# Nanobody substitutions against a BrnT family toxin

Target, a bacterial BrnT family toxin: MRIVDIIWRPEIIDKLSWKHGVTAEEVDQVLFGHPLFRKVQKGQIPGENVYAAFGRTESGRYLTVFFIYKQSREALVLTARDMDSSERKAYERR

Starting nanobody, numbered sequentially along the chain: QVQLQESGGGLVQAGGSLRLSCAASGSLGSFLVTGWYRQAPGKEREFVATISYRDRAYYADSVKGRFTISRDNAKNTVYLQMNSLKPEDTAVYYCAVYGGRYVPRSGSGFYWGQGTQVTVSS

The predicted pose of the binder on its target:
């Protein structure tokens, strides 16, 4: 999967900060680093499904990022949080 | 803190054009996104256009093909070229930056200008 950019909405940046303690910069680092991608849900628009990206920030934090992969190859970020233990295990085996 | 100064608003007839400018006191390259929002009387503030630090532009469906966002990093300024203006475009237009490395305690890295009035007469 190739992501050419991230589509940000201000309300998502706010939610990441107050709910998960995650910055938009940390999400950018994960999506443009070397993440493991998984499809998690069919989207409402054909070819625009919901994916998870598992990756690490530059500081070493383990994040799961949920996004819609748009036909334009842009990621519309929905949310992000720390990986749980099973996600971290799967990420480390890759 | 970054300060944003909008200019270029005014009164224009339908079908006309305006160019909005937003000059920043700090580097726009410190933010992931720079953009324009607008608010008409009695309505919520709505997305108009953004440009990412990767120079990709995004538009609301209502303005696609009529508005163009651009950025001049040397002048630390973002522009909104508004063509084929309609009365529905009447609003206060706000410049915004967000997704910065420094996140204020209450702002999540959002900084807004004071707005510039655009009025489109029929």

All structures and binding changes here are computed, not measured.

## F110D

Which way does F110D move binding to the target?

Prediction: Sharply downward. The binder's Phe110, in CDR3, rests against target Pro10, Ile13 and Asp14. With aspartate there, no reliable complex emerges, perhaps because its negative charge repels target Asp14. The starting sequence remains the working design.

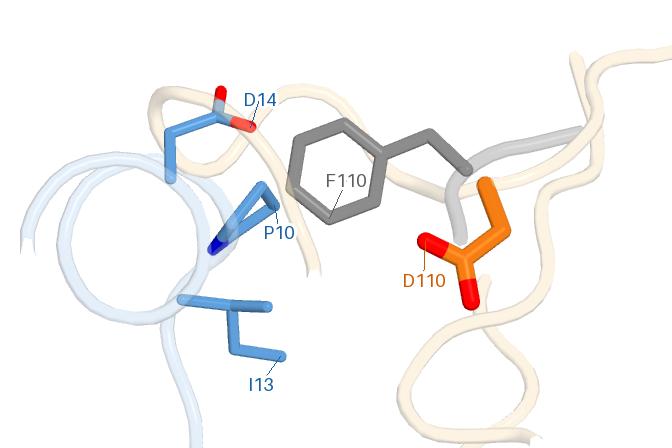
F110D overlaid on the earlier pose near target Pro10, Ile13 and Asp14, with the old side chain gray, the new orange and target residues blue. In every panel, a dashed line is a polar contact in that particular model; the description keeps to bonds found in a majority of the models.

## L32R/R54Y/R101Y

Does L32R/R54Y/R101Y bind more tightly than the working design?

Prediction: No, far more weakly. Leu32 (CDR1) originally meets target Ala24, Arg54 (CDR2) target Asp5 and Phe32, and Arg101 (CDR3) target Glu25. The mutant cannot be placed confidently and is dropped. Removing two arginines from an acidic surface may hurt, but no substitution is isolated.

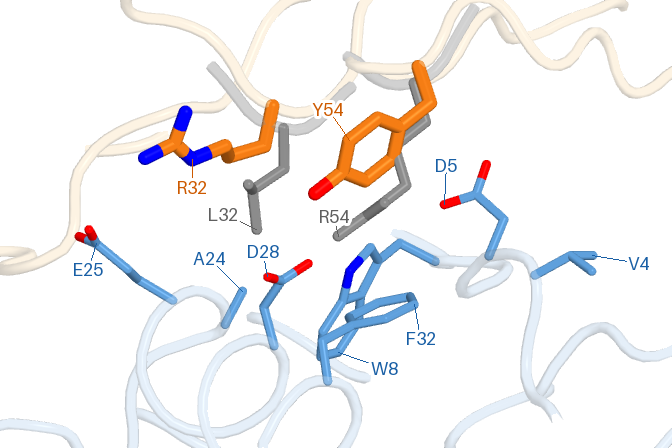
L32R and R54Y overlaid on the earlier pose near target Asp5, Ala24 and Phe32.

## F110S

Is F110S worth making?

Prediction: Probably, yes; a large gain is expected. Serine gives up the ring's contacts with target Pro10, Ile13 and Asp14, and binder Tyr58 loses a hydrogen bond to target Glu74. These losses do not explain the gain, though a small, uncharged residue may suit this spot better than bulk or negative charge. This becomes the working design.

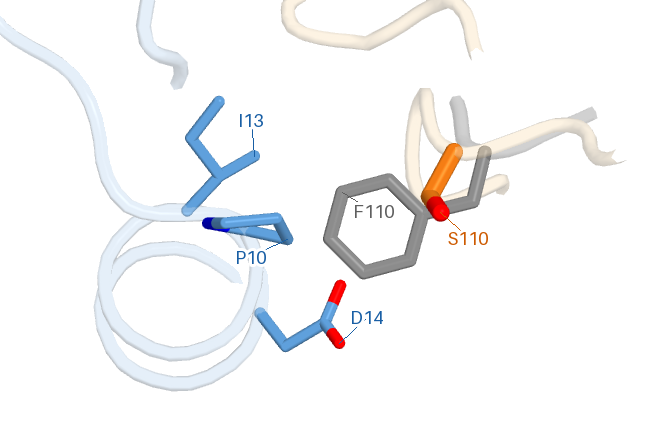
F110S with target Pro10, Ile13 and Asp14.

## L32Q/Y53R/V103L

Could L32Q/Y53R/V103L cost the binder some grip?

Prediction: No, the grip tightens. Gln32 hydrogen-bonds to target Trp8 and Asp28, where leucine only packed. In CDR2, Arg53 trades tyrosine's hydrogen bond to target Asp28 for salt bridges with Glu25 and Asp28. In CDR3, valine only grazed target Thr23, whereas Leu103 reaches Ser17, Gly21, Val22 and Thr23.

Binder Arg54 also gains a salt bridge to target Asp28. Around target Ser17, binder Pro104 gains contact while Arg105 loses a backbone hydrogen bond. Better charge pairing and fuller packing may both contribute. All three substitutions join Ser110 in the working design.

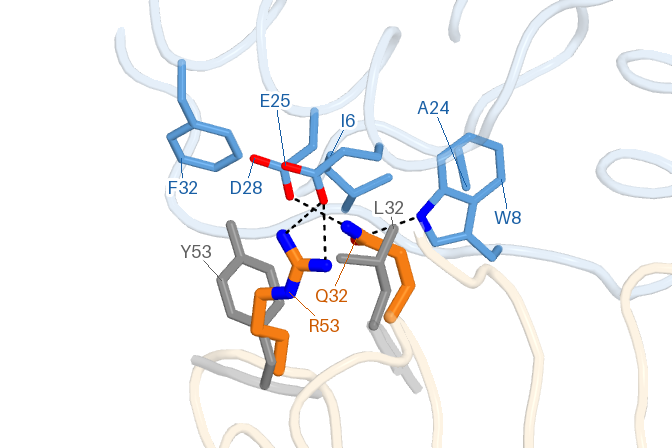
L32Q and Y53R with target Trp8, Ala24, Glu25 and Asp28.

## S52Y/R56S/P104R

How does S52Y/R56S/P104R rate for binding?

Prediction: Very harmful, most likely. In CDR2, Ser52 hydrogen-bonds to target Asp5 and Arg56 forms a salt bridge with target Glu74; in CDR3, Pro104 touches target Ser17. Replacing all three leaves no dependable pose and no single culprit. The working design stands.

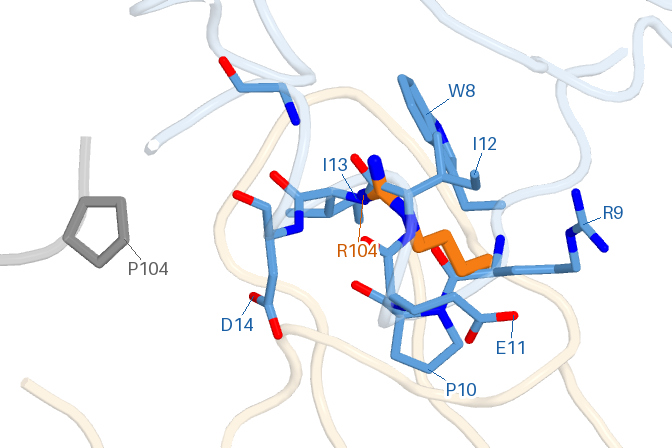
P104R overlaid on the earlier pose near target Pro10, Ile13 and Asp14.

## Q32F/V33G/S108G

What affinity change is expected for Q32F/V33G/S108G?

Prediction: A decrease. The binder's new Phe32 lies against target Ala24, Glu25 and Asp28 but cannot make glutamine's hydrogen bonds. Gly33 (CDR1) loses valine's contact with target Trp8, and Gly108 (CDR3) remains peripheral. Binder Arg53 also loses its bridge to target Asp28. New contacts with target Pro10 and Asp14 apparently fail to compensate, so the mutant is set aside.

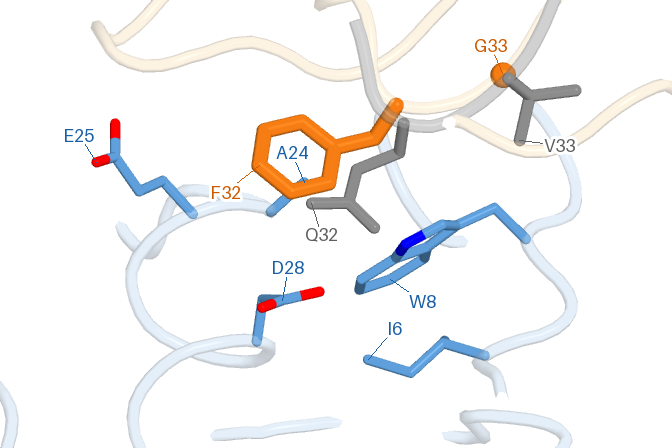
Q32F and V33G with target Trp8, Ala24, Glu25 and Asp28.

## S52Y

In which direction does S52Y alone shift binding?

Prediction: Steeply downward. Ser52's hydrogen bond to target Asp5 gives way to a complex too uncertain to interpret. The ring probably cannot fit where the small hydroxyl side chain sits. Serine stays.

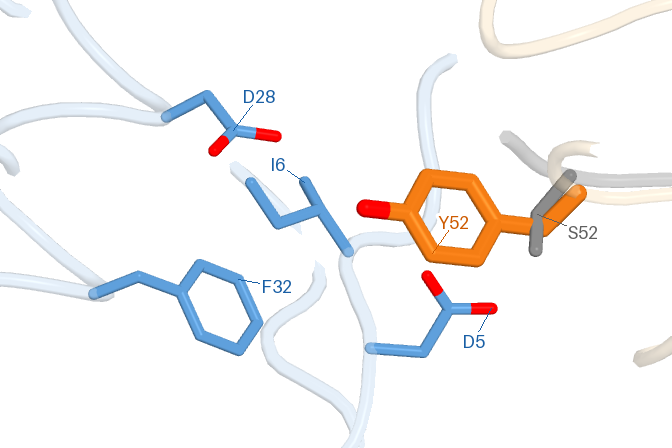
S52Y overlaid on the earlier pose near target Asp5, Ile6, Asp28 and Phe32.

## G29S/P104R/S110Y

Does G29S/P104R/S110Y bind more tightly than the working design?

Prediction: No, binding is weaker. Binder position 29 (CDR1) has no lasting target contact either way. Arg104 swaps proline's packing on target Ser17 for a backbone hydrogen bond, and Tyr110 leans on target Pro10, which serine only brushed. Binder Tyr58 regains its bond to target Glu74 but leaves Ile7. These mixed changes reveal no clear cause, and none is kept.

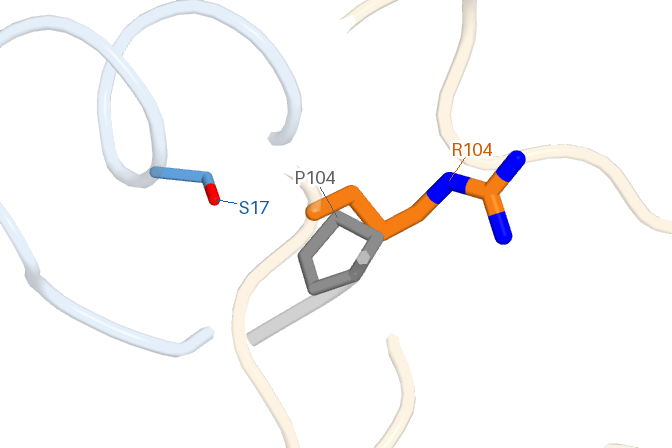
P104R with target Ser17.

## L103M

Is L103M worth making?

Prediction: Not for binding, which stays about the same. Methionine covers target Ser17, Gly21, Val22 and Thr23 just as leucine does, suggesting that either long, nonpolar side chain suits this loop-rich patch. Leucine stays.

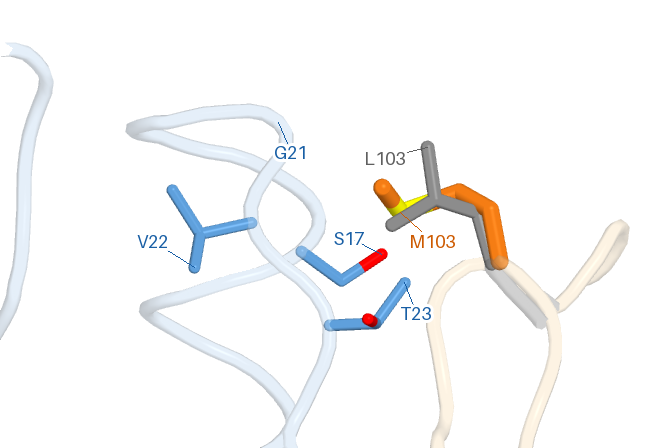
L103M with target Ser17, Gly21, Val22 and Thr23.

## R56S

Could R56S weaken the binder's hold?

Prediction: Yes, greatly. Serine hydrogen-bonds to target Asp5 and Glu74, but arginine's salt bridge to Glu74 and contact with Val4 disappear. Binder Tyr58 also loses its bond to target Asp5. Neutral hydrogen bonds seem a poor replacement for a long, positive side chain here. Arginine stays.

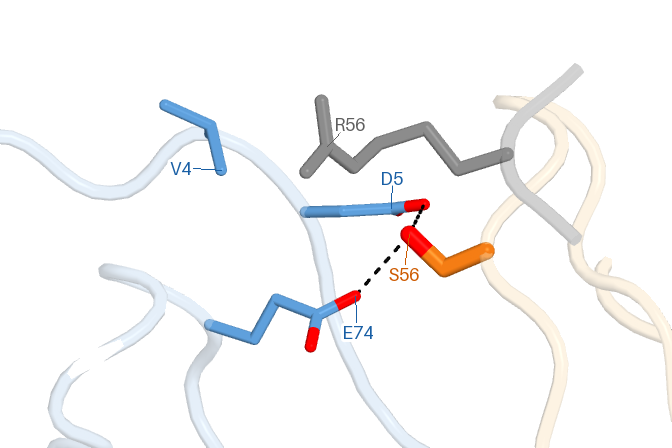
R56S with target Val4, Asp5 and Glu74.

## V33L/R56M/G107R

How does V33L/R56M/G107R rate for binding?

Prediction: Most likely very harmful. Leu33 adds target Pro10 to valine's Trp8 contact, while Arg107 (CDR3) loses glycine's faint touch on target Asp14. Met56 still meets target Asp5 but cannot form the Glu74 salt bridge, and binder Tyr58 shifts its hydrogen bond from Asp5 to Glu74. The lost charge echoes R56S, though the other substitutions may share the blame. The mutant is dropped.

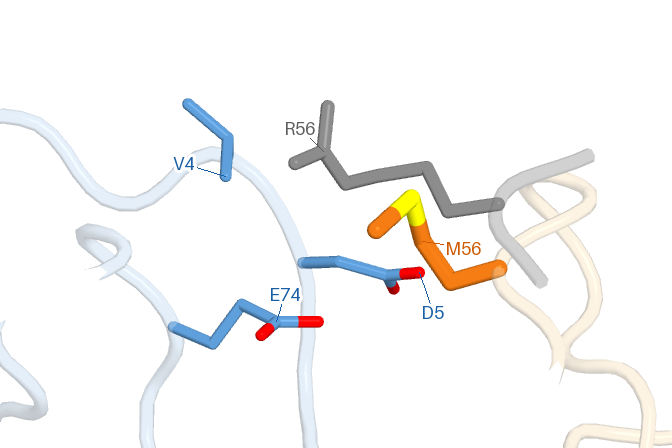
R56M with target Val4, Asp5 and Glu74.

## Q32R/Y98L/G99N

What should Q32R/Y98L/G99N do to affinity?

Prediction: Lower it greatly. In the working design, Gln32 bonds to target Trp8 and Asp28, Tyr98 (CDR3) covers target Trp8, Pro10 and Ile13, and Gly99 skims target Ile13 and Ala24. The mutant yields no trustworthy pose, so the cause is unresolved and nothing carries forward.

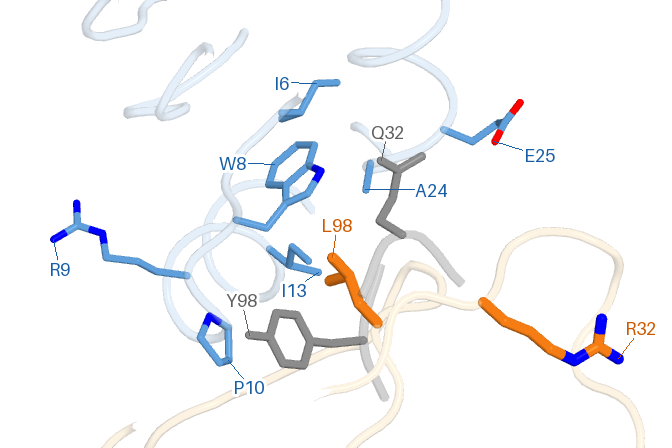
Q32R and Y98L overlaid on the earlier pose near target Trp8, Pro10 and Ile13.

## P104R

Which way does P104R alone move binding?

Prediction: Downward. Arginine only grazes target Ser17, where proline sat snugly. Binder Tyr98 loses target Trp8, although contacts with target Glu25 and Glu74 are gained. Proline's rigid ring may help shape CDR3, and it is retained.

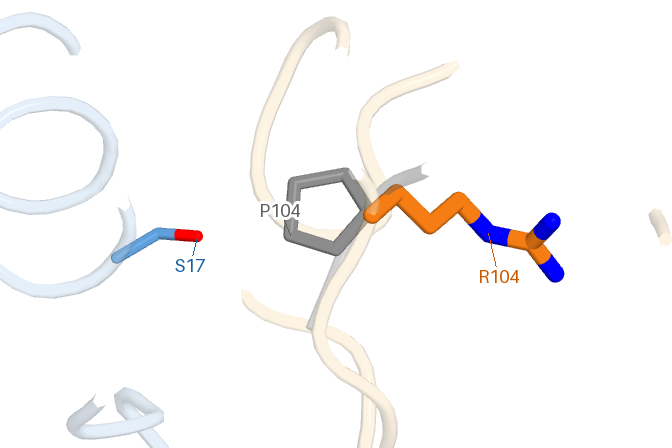
P104R with target Ser17.

## G99A

Does G99A bind more tightly than the working design?

Prediction: No, much more weakly. Glycine's light contacts with target Ile13 and Ala24 vanish. Binder Gln32 and Tyr98 stop packing against target Trp8, and Tyr58 loses its bond to target Asp5. Such scattered effects from one methyl group suggest that CDR3 needs glycine's small size or backbone freedom. Glycine stays.

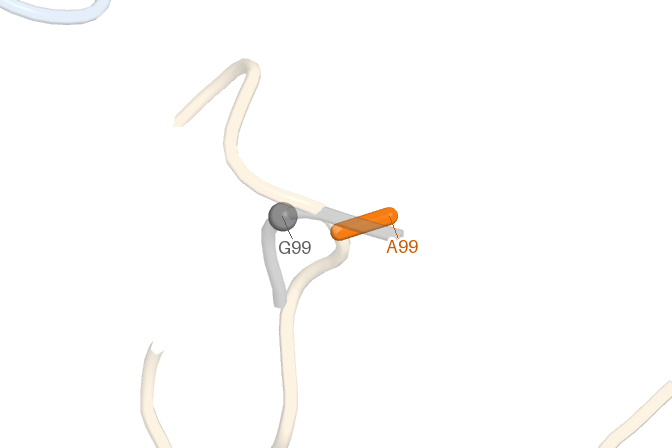
G99A, with the old binder overlaid on the new pose.

## R53E

Is R53E worth making?

Prediction: Probably not; binding falls sharply. Arginine's salt bridges to target Glu25 and Asp28 disappear, and glutamate finds no stable partner, presumably repelled by those acids. The binder shifts, breaking Gln32's bonds to target Trp8 and Asp28. Arginine stays.

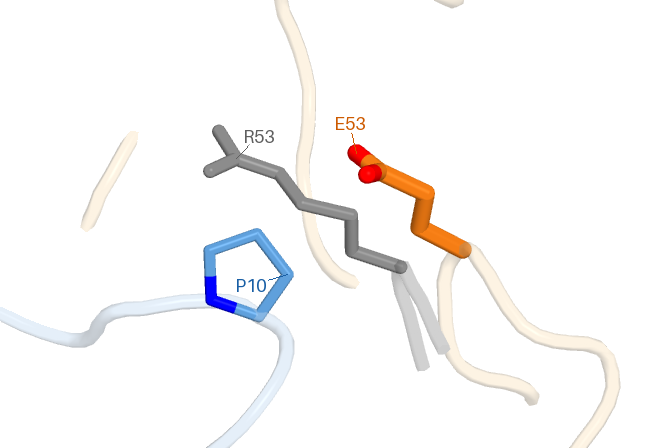
R53E near target Pro10, with the old binder overlaid on the new pose.

## G99M

Could G99M loosen the binder's grip?

Prediction: Yes, severely. Methionine makes no consistent target contact, not even glycine's brush with Ile13 and Ala24. The pose moves, and binder Gln32 loses its bonds to target Trp8 and Asp28. As with alanine, a side chain here seems to disturb the fit, so glycine remains.

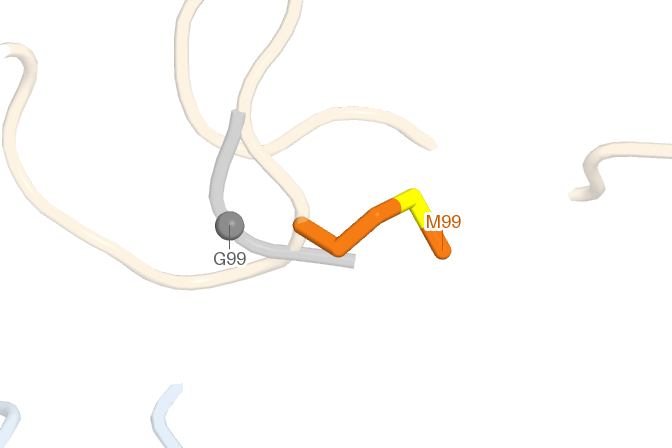
G99M, with the old binder overlaid on the new pose.

## S52G/R53P/L103I

How does S52G/R53P/L103I rate for binding?

Prediction: Strongly harmful, most likely. Gly52 loses the hydrogen bond to target Asp5, Pro53 loses the salt bridges to target Glu25 and Asp28, and Ile103 keeps only a faint touch on target Ser17. The binder repositions, with its Phe31 meeting target Ala24, Glu25 and Asp28 as Gln32's bonds break. Any of these losses could matter, and the mutant is set aside.

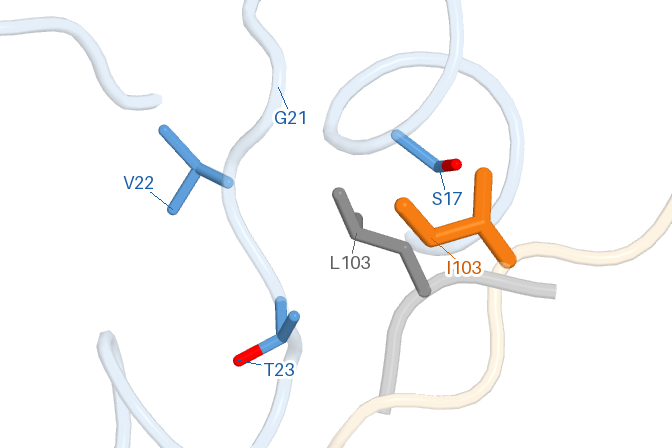
L103I with target Ser17, Gly21, Val22 and Thr23.

## What this target wants

The best design carries L32Q/Y53R/V103L/F110S. It has a confidently modelled interface and is predicted to bind far better than the start.

Final sequence: QVQLQESGGGLVQAGGSLRLSCAASGSLGSFQVTGWYRQAPGKEREFVATISRRDRAYYADSVKGRFTISRDNAKNTVYLQMNSLKPEDTAVYYCAVYGGRYLPRSGSGSYWGQGTQVTVSS

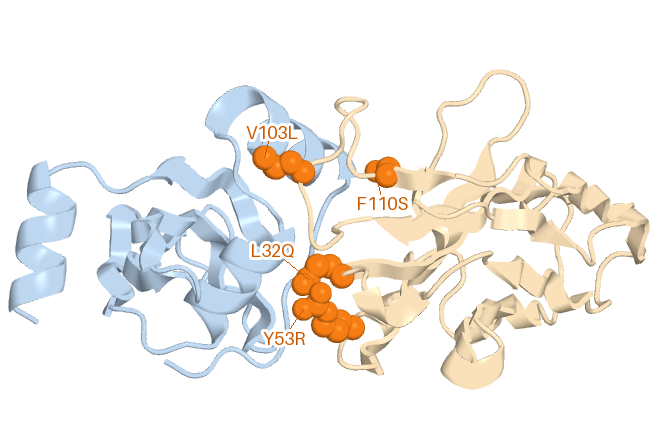
The final complex, with the target pale blue, the binder pale orange and side chains that differ from the start as orange spheres.

The predictions favor positive charge in CDR2: Arg53 facing target Glu25 and Asp28, Arg54 beside Asp28, and Arg56 paired with Glu74. Small, polar Ser52 bonds to target Asp5, as does Tyr58. Around target Trp8, the favored design uses Gln32 for hydrogen bonds and Val33 and Tyr98 for packing, though these positions were only changed in combination.

In CDR3, the predictions favor glycine at 99, leucine or methionine at 103, proline at 104 and serine at 110. They disfavor negative charge at 53 or 110, aromatic bulk at 52 or 110, added side chains at 99, and giving up Arg56 or Pro104.